# Side-chain replacements in a nanobody against ribonuclease VapC

The target was ribonuclease VapC from Pseudomonadota, or possibly one domain of it: MIRYLIDSDCAVYALTARFEPLRHRLESLEPGVVGLSAVTFAEIFLGSTQGKPPPVGVLEAFLLQIPLLPFDEAAARAYAQLPFKRARFDRLLAAHALSIGATIVTNNEGDFADIPGLKVENWTL

The starting design was a 123-residue nanobody: ELQLVESGGGLVQAGGSLTVSCAASGFTVRFLNMGWSRQAPGKERELVAAIEVDGSINYADTVKGRFTISRDNAKNTLYLQMNSLKPEDTAMYYCAASYFSGGGGNIENADYWGQGTQVTVSG

Structure prediction before any mutation:
């Protein structure tokens, strides 16, 4: 059962060996507990195809081990309930997390501070 | 920016054991195809052991049952435990890594190599 959705920055950090606490926390969890939203994948993959880290092969290896979760109708309905901001990947990720009862893993808690009921953890600390 | 640094080589008596390590930085070993190759003087480099991102492990026939490749993902480090060493195992041991690609990585022709650590088996 998915308990965590990792944001794009933390996923890149996990792939590029940044922040030892993040790596240790990921290794402490059973397979299938941490997932990647299709929204987060889109953000990272766009960067990878434009030459930003990680290389596509590293991102593909990540998906062999971390479930990719579709952004479905429940997530879309949750998105409409969030406080308005201009269209942003973090708003869509927050909706996805709320729709499945997951905690967001991020190093930028402030990006989510205005969203009631959202659980947020920072694994870079 | 992937960097691989081997350590743990040295002189050991035939029949002995030795573990070599490869510390990685720049990318997380969990998401790379990795392996160990060796090169003895005057010989071509040969693959010794490989571990793929899916956990699949392959060994050269000459080391099966004696050598064990492993990863410690928390330490971002690759290991090769070498038991029952023979003089024929004397070589420079290199850590190697490749990115996963849709067609599979080939660790024998890896894109990234360490500088090597010398293992010498006497007697």
């Amino acid at each position: 059962m998915i308990r965590y959705l990792i944001d794009s920055d933390c996923a890149v950090y996990a792939l590029t060996a940044r922040f030892e606490p993040l790596r240790h926390r990921l290794e402490s969890l059973e397979p299938g507990v941490v997932g990647l939203s299709a929204v987060t994948f889109a953000e990272i993959f766009l960067g990878s195809t434009q030459g930003k880290p990680p290389p596509v092969g590293v991102l593909e290896a990540f998906l062999l081990q971390i479930p990719l979760l579709p952004f479905d109708e429940a997530a879309a309905r949750a998105y409409a309930q969030l406080p308005f901001k201009r269209a942003r990947f973090d708003r869509l990720l927050a909706a996805h997390a709320l729709s499945i009862g997951a905690t967001i893993v991020t190093n930028n808690e402030g990006d989510f501070a205005d969203i009631p009921g959202l659980k947020v953890e920072n694994w870079t600390l | 920016e992937l960097q691989l640094v081997e350590s743990g080589g040295g002189l050991v008596q035939a029949g002995g054991s030795l573990t070599v390590s490869c510390a990685a930085s720049g990318f997380t070993v969990r998401f790379l195809n990795m392996g160990w190759s060796r090169q003895a003087p005057g010989k071509e480099r040969e693959l010794v052991a490989a571990i793929e991102v899916d956990g699949s492990i392959n060994y050269a026939d000459t080391v099966k049952g004696r050598f064990t490749i492993s990863r410690d993902n928390a330490k971002n480090t690759l290991y090769l435990q070498m038991n029952s060493l023979k003089p024929e195992d004397t070589a420079m041991y290199y850590c190697a890594a490749s990115y996963f690609s849709g067609g599979g990585g080939n660790i024998e022709n890896a894109d990234y190599w360490g500088q090597g650590t010398q293992v010498t088996v006497s007697g």

All structures and binding changes described here were predicted by a computational model, not measured. Residues are numbered sequentially along each chain, without an antibody numbering scheme.

The nanobody leaned heavily on its CDR1 loop. Its F27 lay against target T16, P54, P55 and V58, while T28 hydrogen-bonded to the target backbone at A14, L15 and A17. Binder R30 formed a salt bridge with target E27 and hydrogen bonds with Q65, and binder F31 nestled among target L15, A61, F62 and Q65.

In CDR3, Y99 rested on target P55 and V58, and F100 covered target E60, A61 and L64. V53 of CDR2 also met target A61, and framework residues N73 and A74 reached the target around R23, H24 and E27. Each mutant was compared with the baseline, the best design up to that point.

## F27H, V53S and S101N

The calculation strongly disfavored the combination of F27H, V53S and S101N. The mutant could not be placed reliably on the target. Making binder F27 and V53 more polar may have weakened their hydrophobic packing, while S101 had only grazed target E60, but the effects could not be separated.

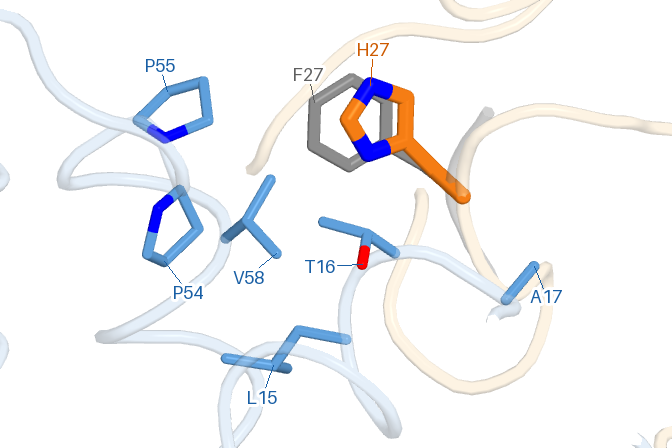
F27H laid onto the earlier pose, with the old side chain gray, the new one orange and target residues, including T16, P55 and V58, blue. These views use one predicted model apiece and draw its polar contacts as dashes; the text counts only contacts that most of the models share.

## R30K, F100G and S101D

Together, R30K, F100G and S101D were also heavily disfavored, and no dependable complex emerged. Lysine keeps arginine's charge but offers fewer hydrogen bonds, glycine removed the ring covering target A61 and L64, and aspartate added negative charge near target E60. Any of these could have hurt.

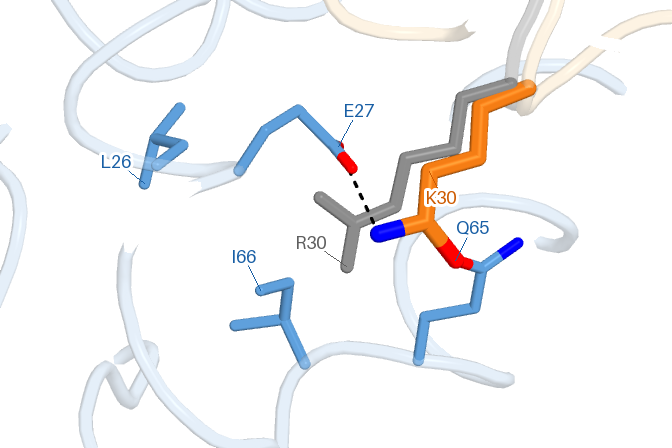
R30K beside target E27 and Q65.

## V53L, S98N and Y99A

A mutant carrying V53L, S98N and Y99A was sharply disfavored. Its position on the target was uncertain. Losing the tyrosine over target P55 and V58, or crowding target A61 with leucine, might explain this; binder S98 had made no consistent contact.

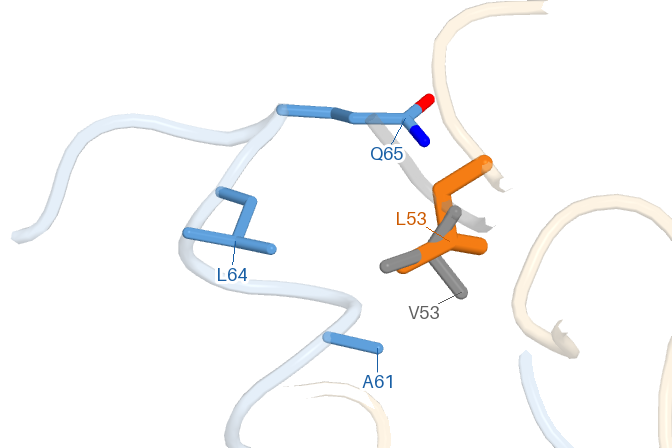
V53L near target A61, L64 and Q65.

## T28A, S98N and F100Y

The calculation favored T28A, S98N and F100Y, and all three entered the baseline. Binder A28 gave up threonine's side-chain hydrogen bonds but kept the backbone bond to target L15 and packed against A17. Binder Y100 covered the same patch as phenylalanine, and N98 stayed out of steady contact. The framework gained packing on target H24 but lost hydrogen bonds to R23 and H24. These contacts did not reveal which replacement helped.

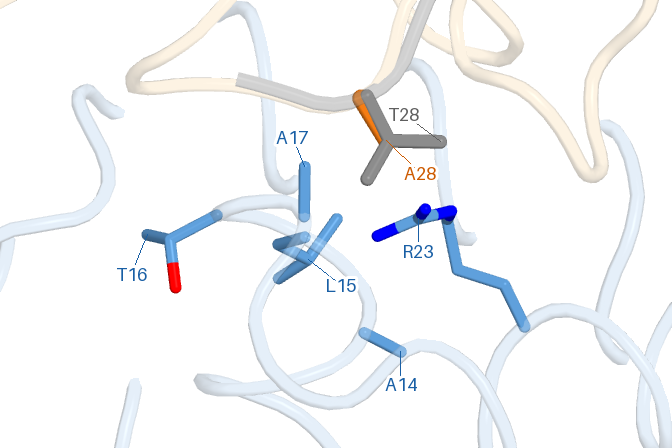
T28A with target A14, L15 and A17.

## L32G

On its own, L32G was disfavored. The leucine had only brushed target V58, yet with glycine there, binder F27 lost its packing on target T16, P54 and P55, although binder Y99 gained target G57. Leucine may have supported the shape of CDR1, which a flexible glycine would loosen.

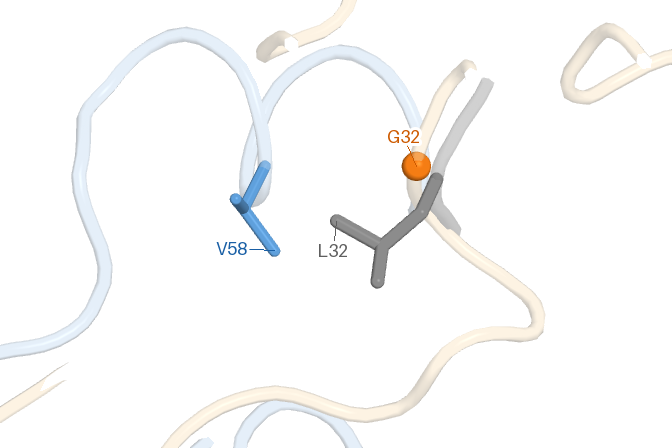
L32G next to target V58.

## Y100G

The calculation disfavored Y100G. Tyrosine had spanned target E60, A61 and L64, whereas glycine scarcely reached A61. Binder F27 again slipped off target T16, P54 and P55. New contacts from binder V53 to target Q65 and binder N76 to target R23 apparently could not make up for the losses.

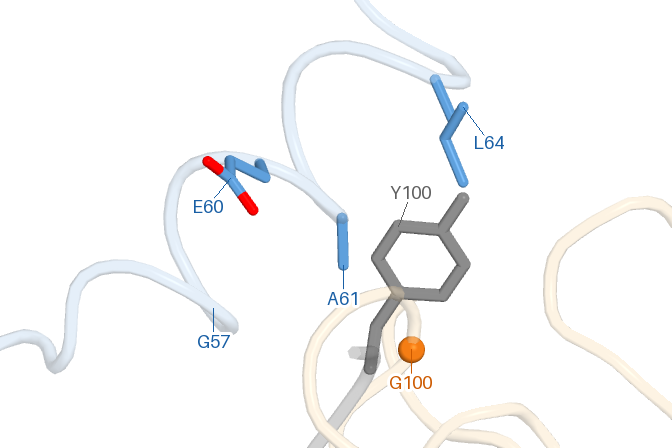
Y100G facing target E60, A61 and L64.

## G26Y

G26Y was favored and joined the baseline. Where glycine had grazed target T16, the new residue made a backbone-to-backbone hydrogen bond with target A17. Binder A74 lost its contacts with target R23 and H24, and binder R30 lost packing on target E27 while keeping the salt bridge. A backbone bond needs no ring, so tyrosine may have helped by shifting the loop.

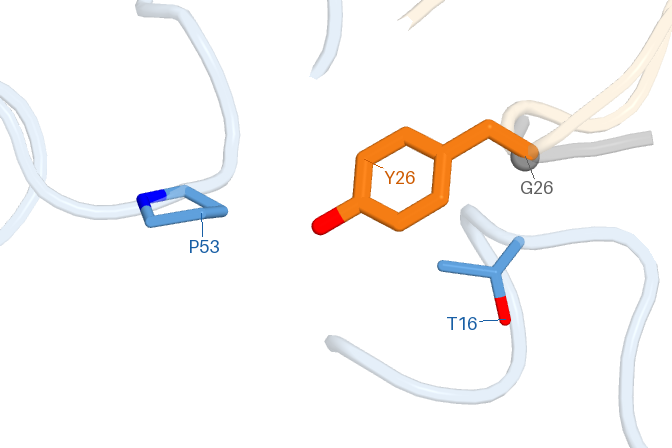
G26Y with target T16 and P53.

## I107L

The calculation was essentially indifferent to I107L, so isoleucine stayed. Neither side chain made a lasting contact with the target from this CDR3 position.

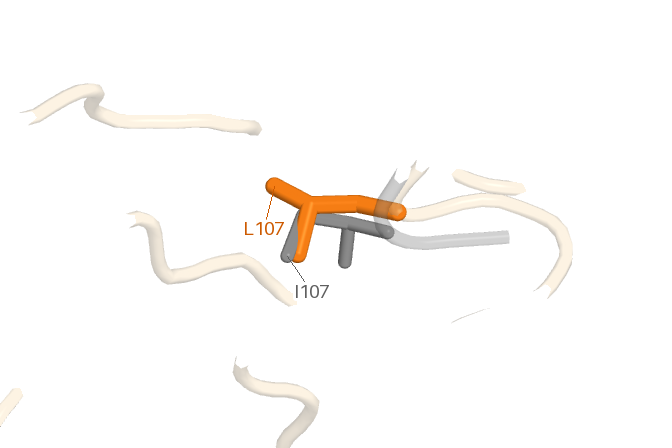
I107L, with no target residue close enough to draw.

## F27V, R30N and Y100T

Combining F27V, R30N and Y100T gave a disfavored mutant. Each smaller side chain reached less of the target: valine kept V58 but lost P55, asparagine kept only a backbone hydrogen bond to Q65, and threonine merely skimmed G57 and A61. Target E27 lost both its salt bridge and its packing with binder N73. The cost could not be assigned to one replacement.

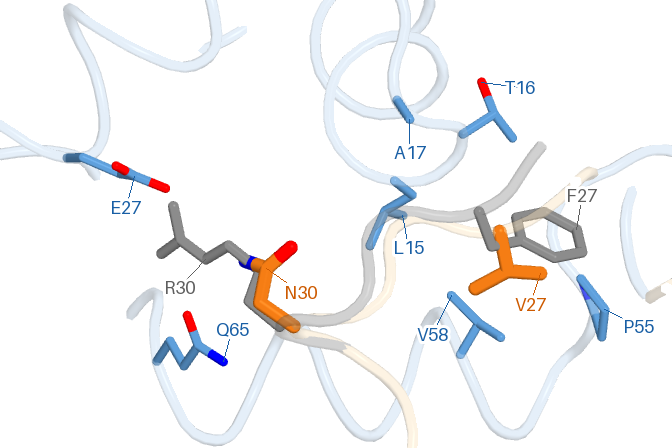
F27V and R30N with target E27, P55, V58 and Q65.

## A28T, F31L and Y99F

The set A28T, F31L and Y99F was disfavored by the calculation. Binder T28 kept the backbone bond to target L15. Leucine at binder position 31 touched target L15, V58, A61 and F62 but no longer Q65, and binder F99 held target P55 and V58 while losing G57. Such modest changes did not clearly explain the result.

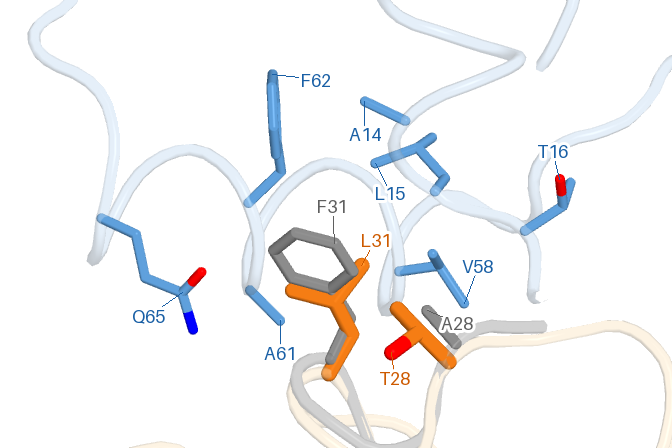
F31L and A28T among target L15, V58, A61 and F62.

## Y26W, R30K and Y100R

The calculation strongly disfavored Y26W with R30K and Y100R. It found no trustworthy binding arrangement. The replacements enlarged the ring at binder position 26, altered the partner of target E27 and put a charge by the nonpolar target residues A61 and L64, leaving several possible causes.

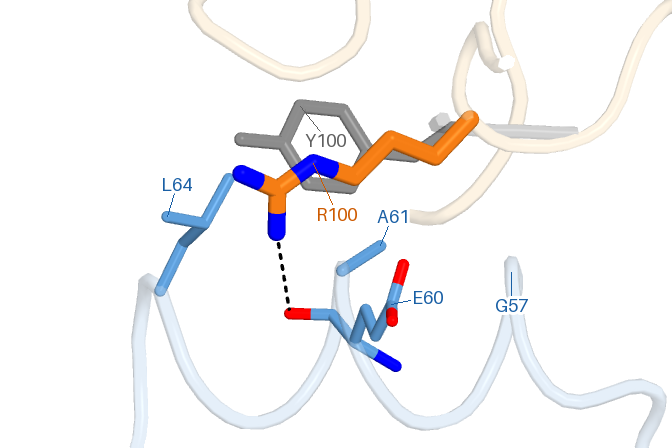
Y100R near target E60, A61 and L64.

## Y99V

Y99V came out disfavored. Tyrosine had lain across target P55, G57 and V58. Valine kept P55 and V58 and even added a backbone hydrogen bond with V58, but lost G57. A broad ring probably covered this surface better than a short, branched side chain.

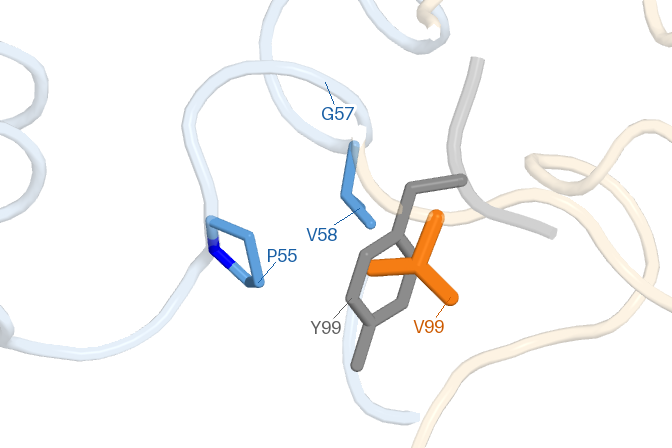
Y99V against target P55, G57 and V58.

## F27A

The calculation favored F27A, which was carried forward. Phenylalanine had rested on target P55 and V58, while alanine only brushed L15, T16 and V58. However, binder Y26 now settled onto target P53 and P55, and binder R30 regained packing on target E27 while losing its backbone bond to Q65. Removing one ring seems to have made room for its neighbor to reach the prolines, which often pair well with aromatic faces.

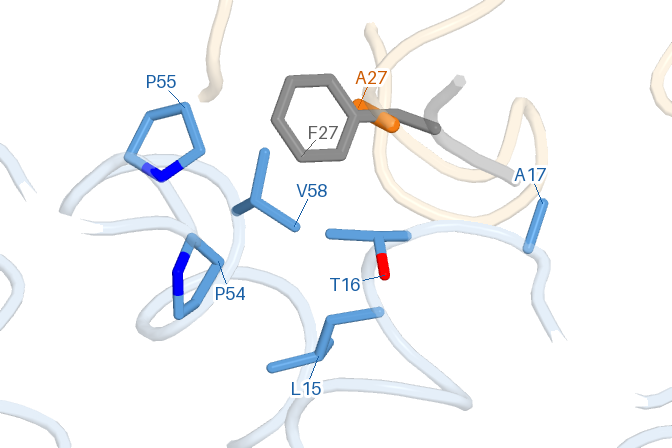
F27A with target L15, T16, P55 and V58.

## Y26W

Made alone, Y26W was disfavored. Tryptophan retained target P53 but lost P55, suggesting that the larger ring fitted the two prolines less well than tyrosine.

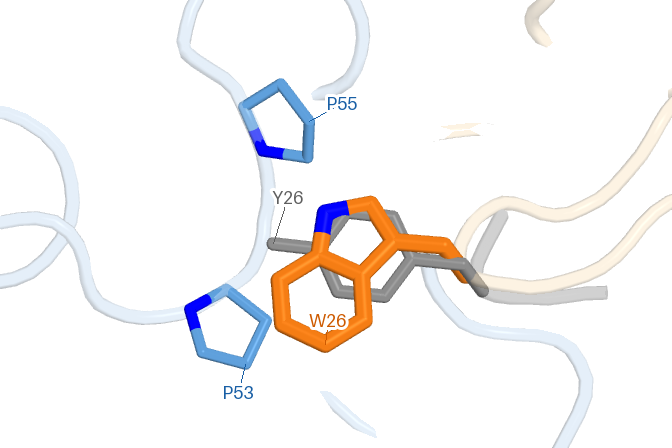
Y26W beside target P53 and P55.

## F31Y, Y99R and Y100F

The mutant with F31Y, Y99R and Y100F was heavily disfavored. Binder Y31 kept phenylalanine's contacts and added target Q65, but binder R99 and F100 only grazed target G57, and binder Y26 left both prolines. Phenylalanine at position 100 had packed well in the starting design, which casts some suspicion on Y99R, though that replacement was never isolated.

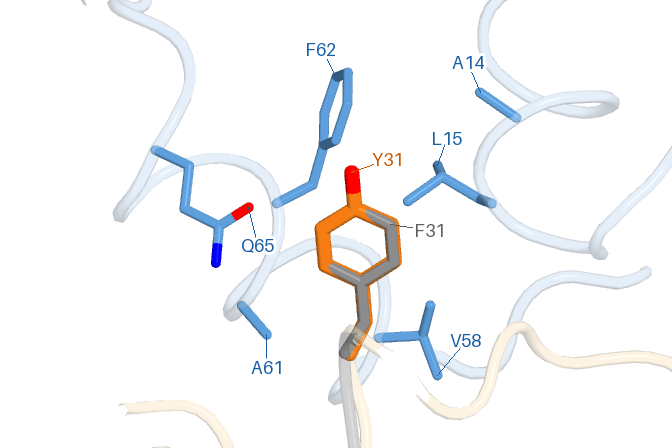
F31Y among target L15, V58, A61, F62 and Q65.

## Y26D

The calculation disfavored Y26D by a wide margin and gave no reliable placement. A short, charged aspartate was presumably a poor substitute for a ring lying on the nonpolar target residues P53 and P55.

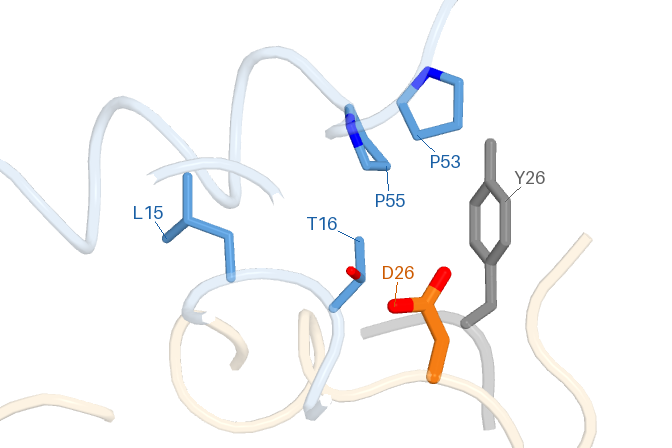
Y26D laid onto the earlier pose, near target P53 and P55.

## Y100K

Y100K was strongly disfavored, and its binding geometry remained unresolved. Lysine might seem a natural partner for target E60, but tyrosine had also covered A61 and L64. This patch appeared to value a flat packing surface over an opposite charge.

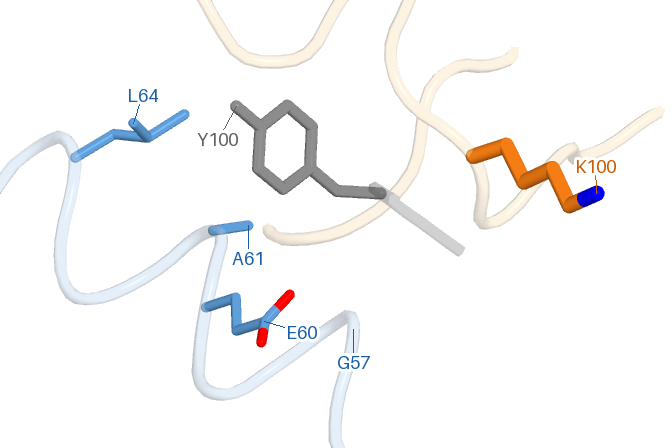
Y100K laid onto the earlier pose, near target E60, A61 and L64.

## Y100G with Y26 and A27 in place

Repeated on the updated baseline, Y100G was sharply disfavored. Glycine made only glancing contact with target A61 and L64. Although binder Y99 gained target G57, binder Y26 lost both prolines and R30 lost its salt bridge to target E27. As before, removing this CDR3 ring disturbed CDR1, suggesting that it helped seat the whole nanobody.

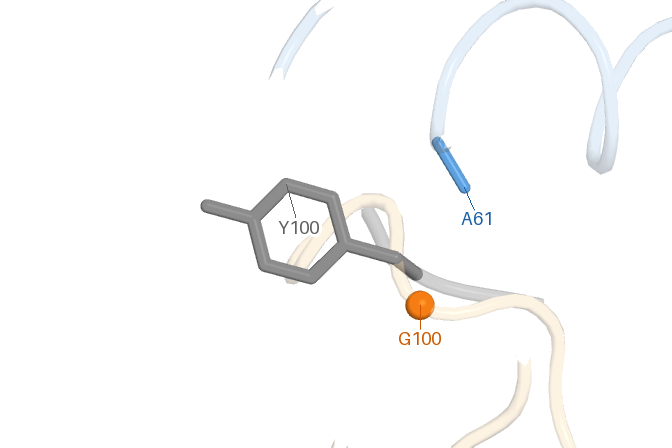
Y100G beside target A61, with the old binder laid onto the new pose.

## G26Y, F27A, T28A, S98N and F100Y together

The best design overall carried these five replacements: ELQLVESGGGLVQAGGSLTVSCAASYAAVRFLNMGWSRQAPGKERELVAAIEVDGSINYADTVKGRFTISRDNAKNTLYLQMNSLKPEDTAMYYCAANYYSGGGGNIENADYWGQGTQVTVSG

The calculation strongly favored it over the starting design, with moderate confidence in the predicted interface.

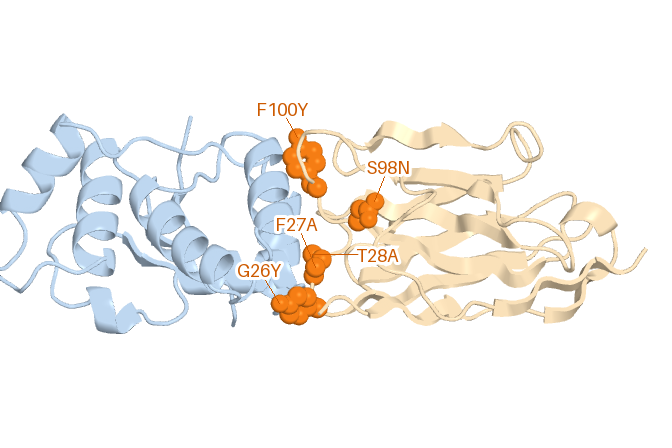
The whole final complex, with the target pale blue, the binder pale orange and side chains that differ from the start as orange spheres.

## What VapC wants from a binder

The predictions favored aromatic side chains spread over a largely nonpolar surface: binder Y26 on target P53 and P55, F31 on target L15, V58, A61 and F62, Y99 on target P55 and V58, and Y100 on target E60, A61 and L64. Single replacements supported the tyrosines at 26, 99 and 100, whereas F31 was only changed in combinations.

Beside Y26, the favored binder had small residues: A27, which apparently left room for the ring, and A28, whose backbone bonded to target L15. Binder V53 and N76 added packing on target A61 and A17, respectively. Polar contacts centered on target E27, held by the salt bridge from binder R30 and a hydrogen bond from N73.

The predictions argued against aspartate or tryptophan at binder position 26, glycine at 32, valine at 99, and glycine or lysine at 100. They favored rings sized to their patches, with enough space beside them to settle.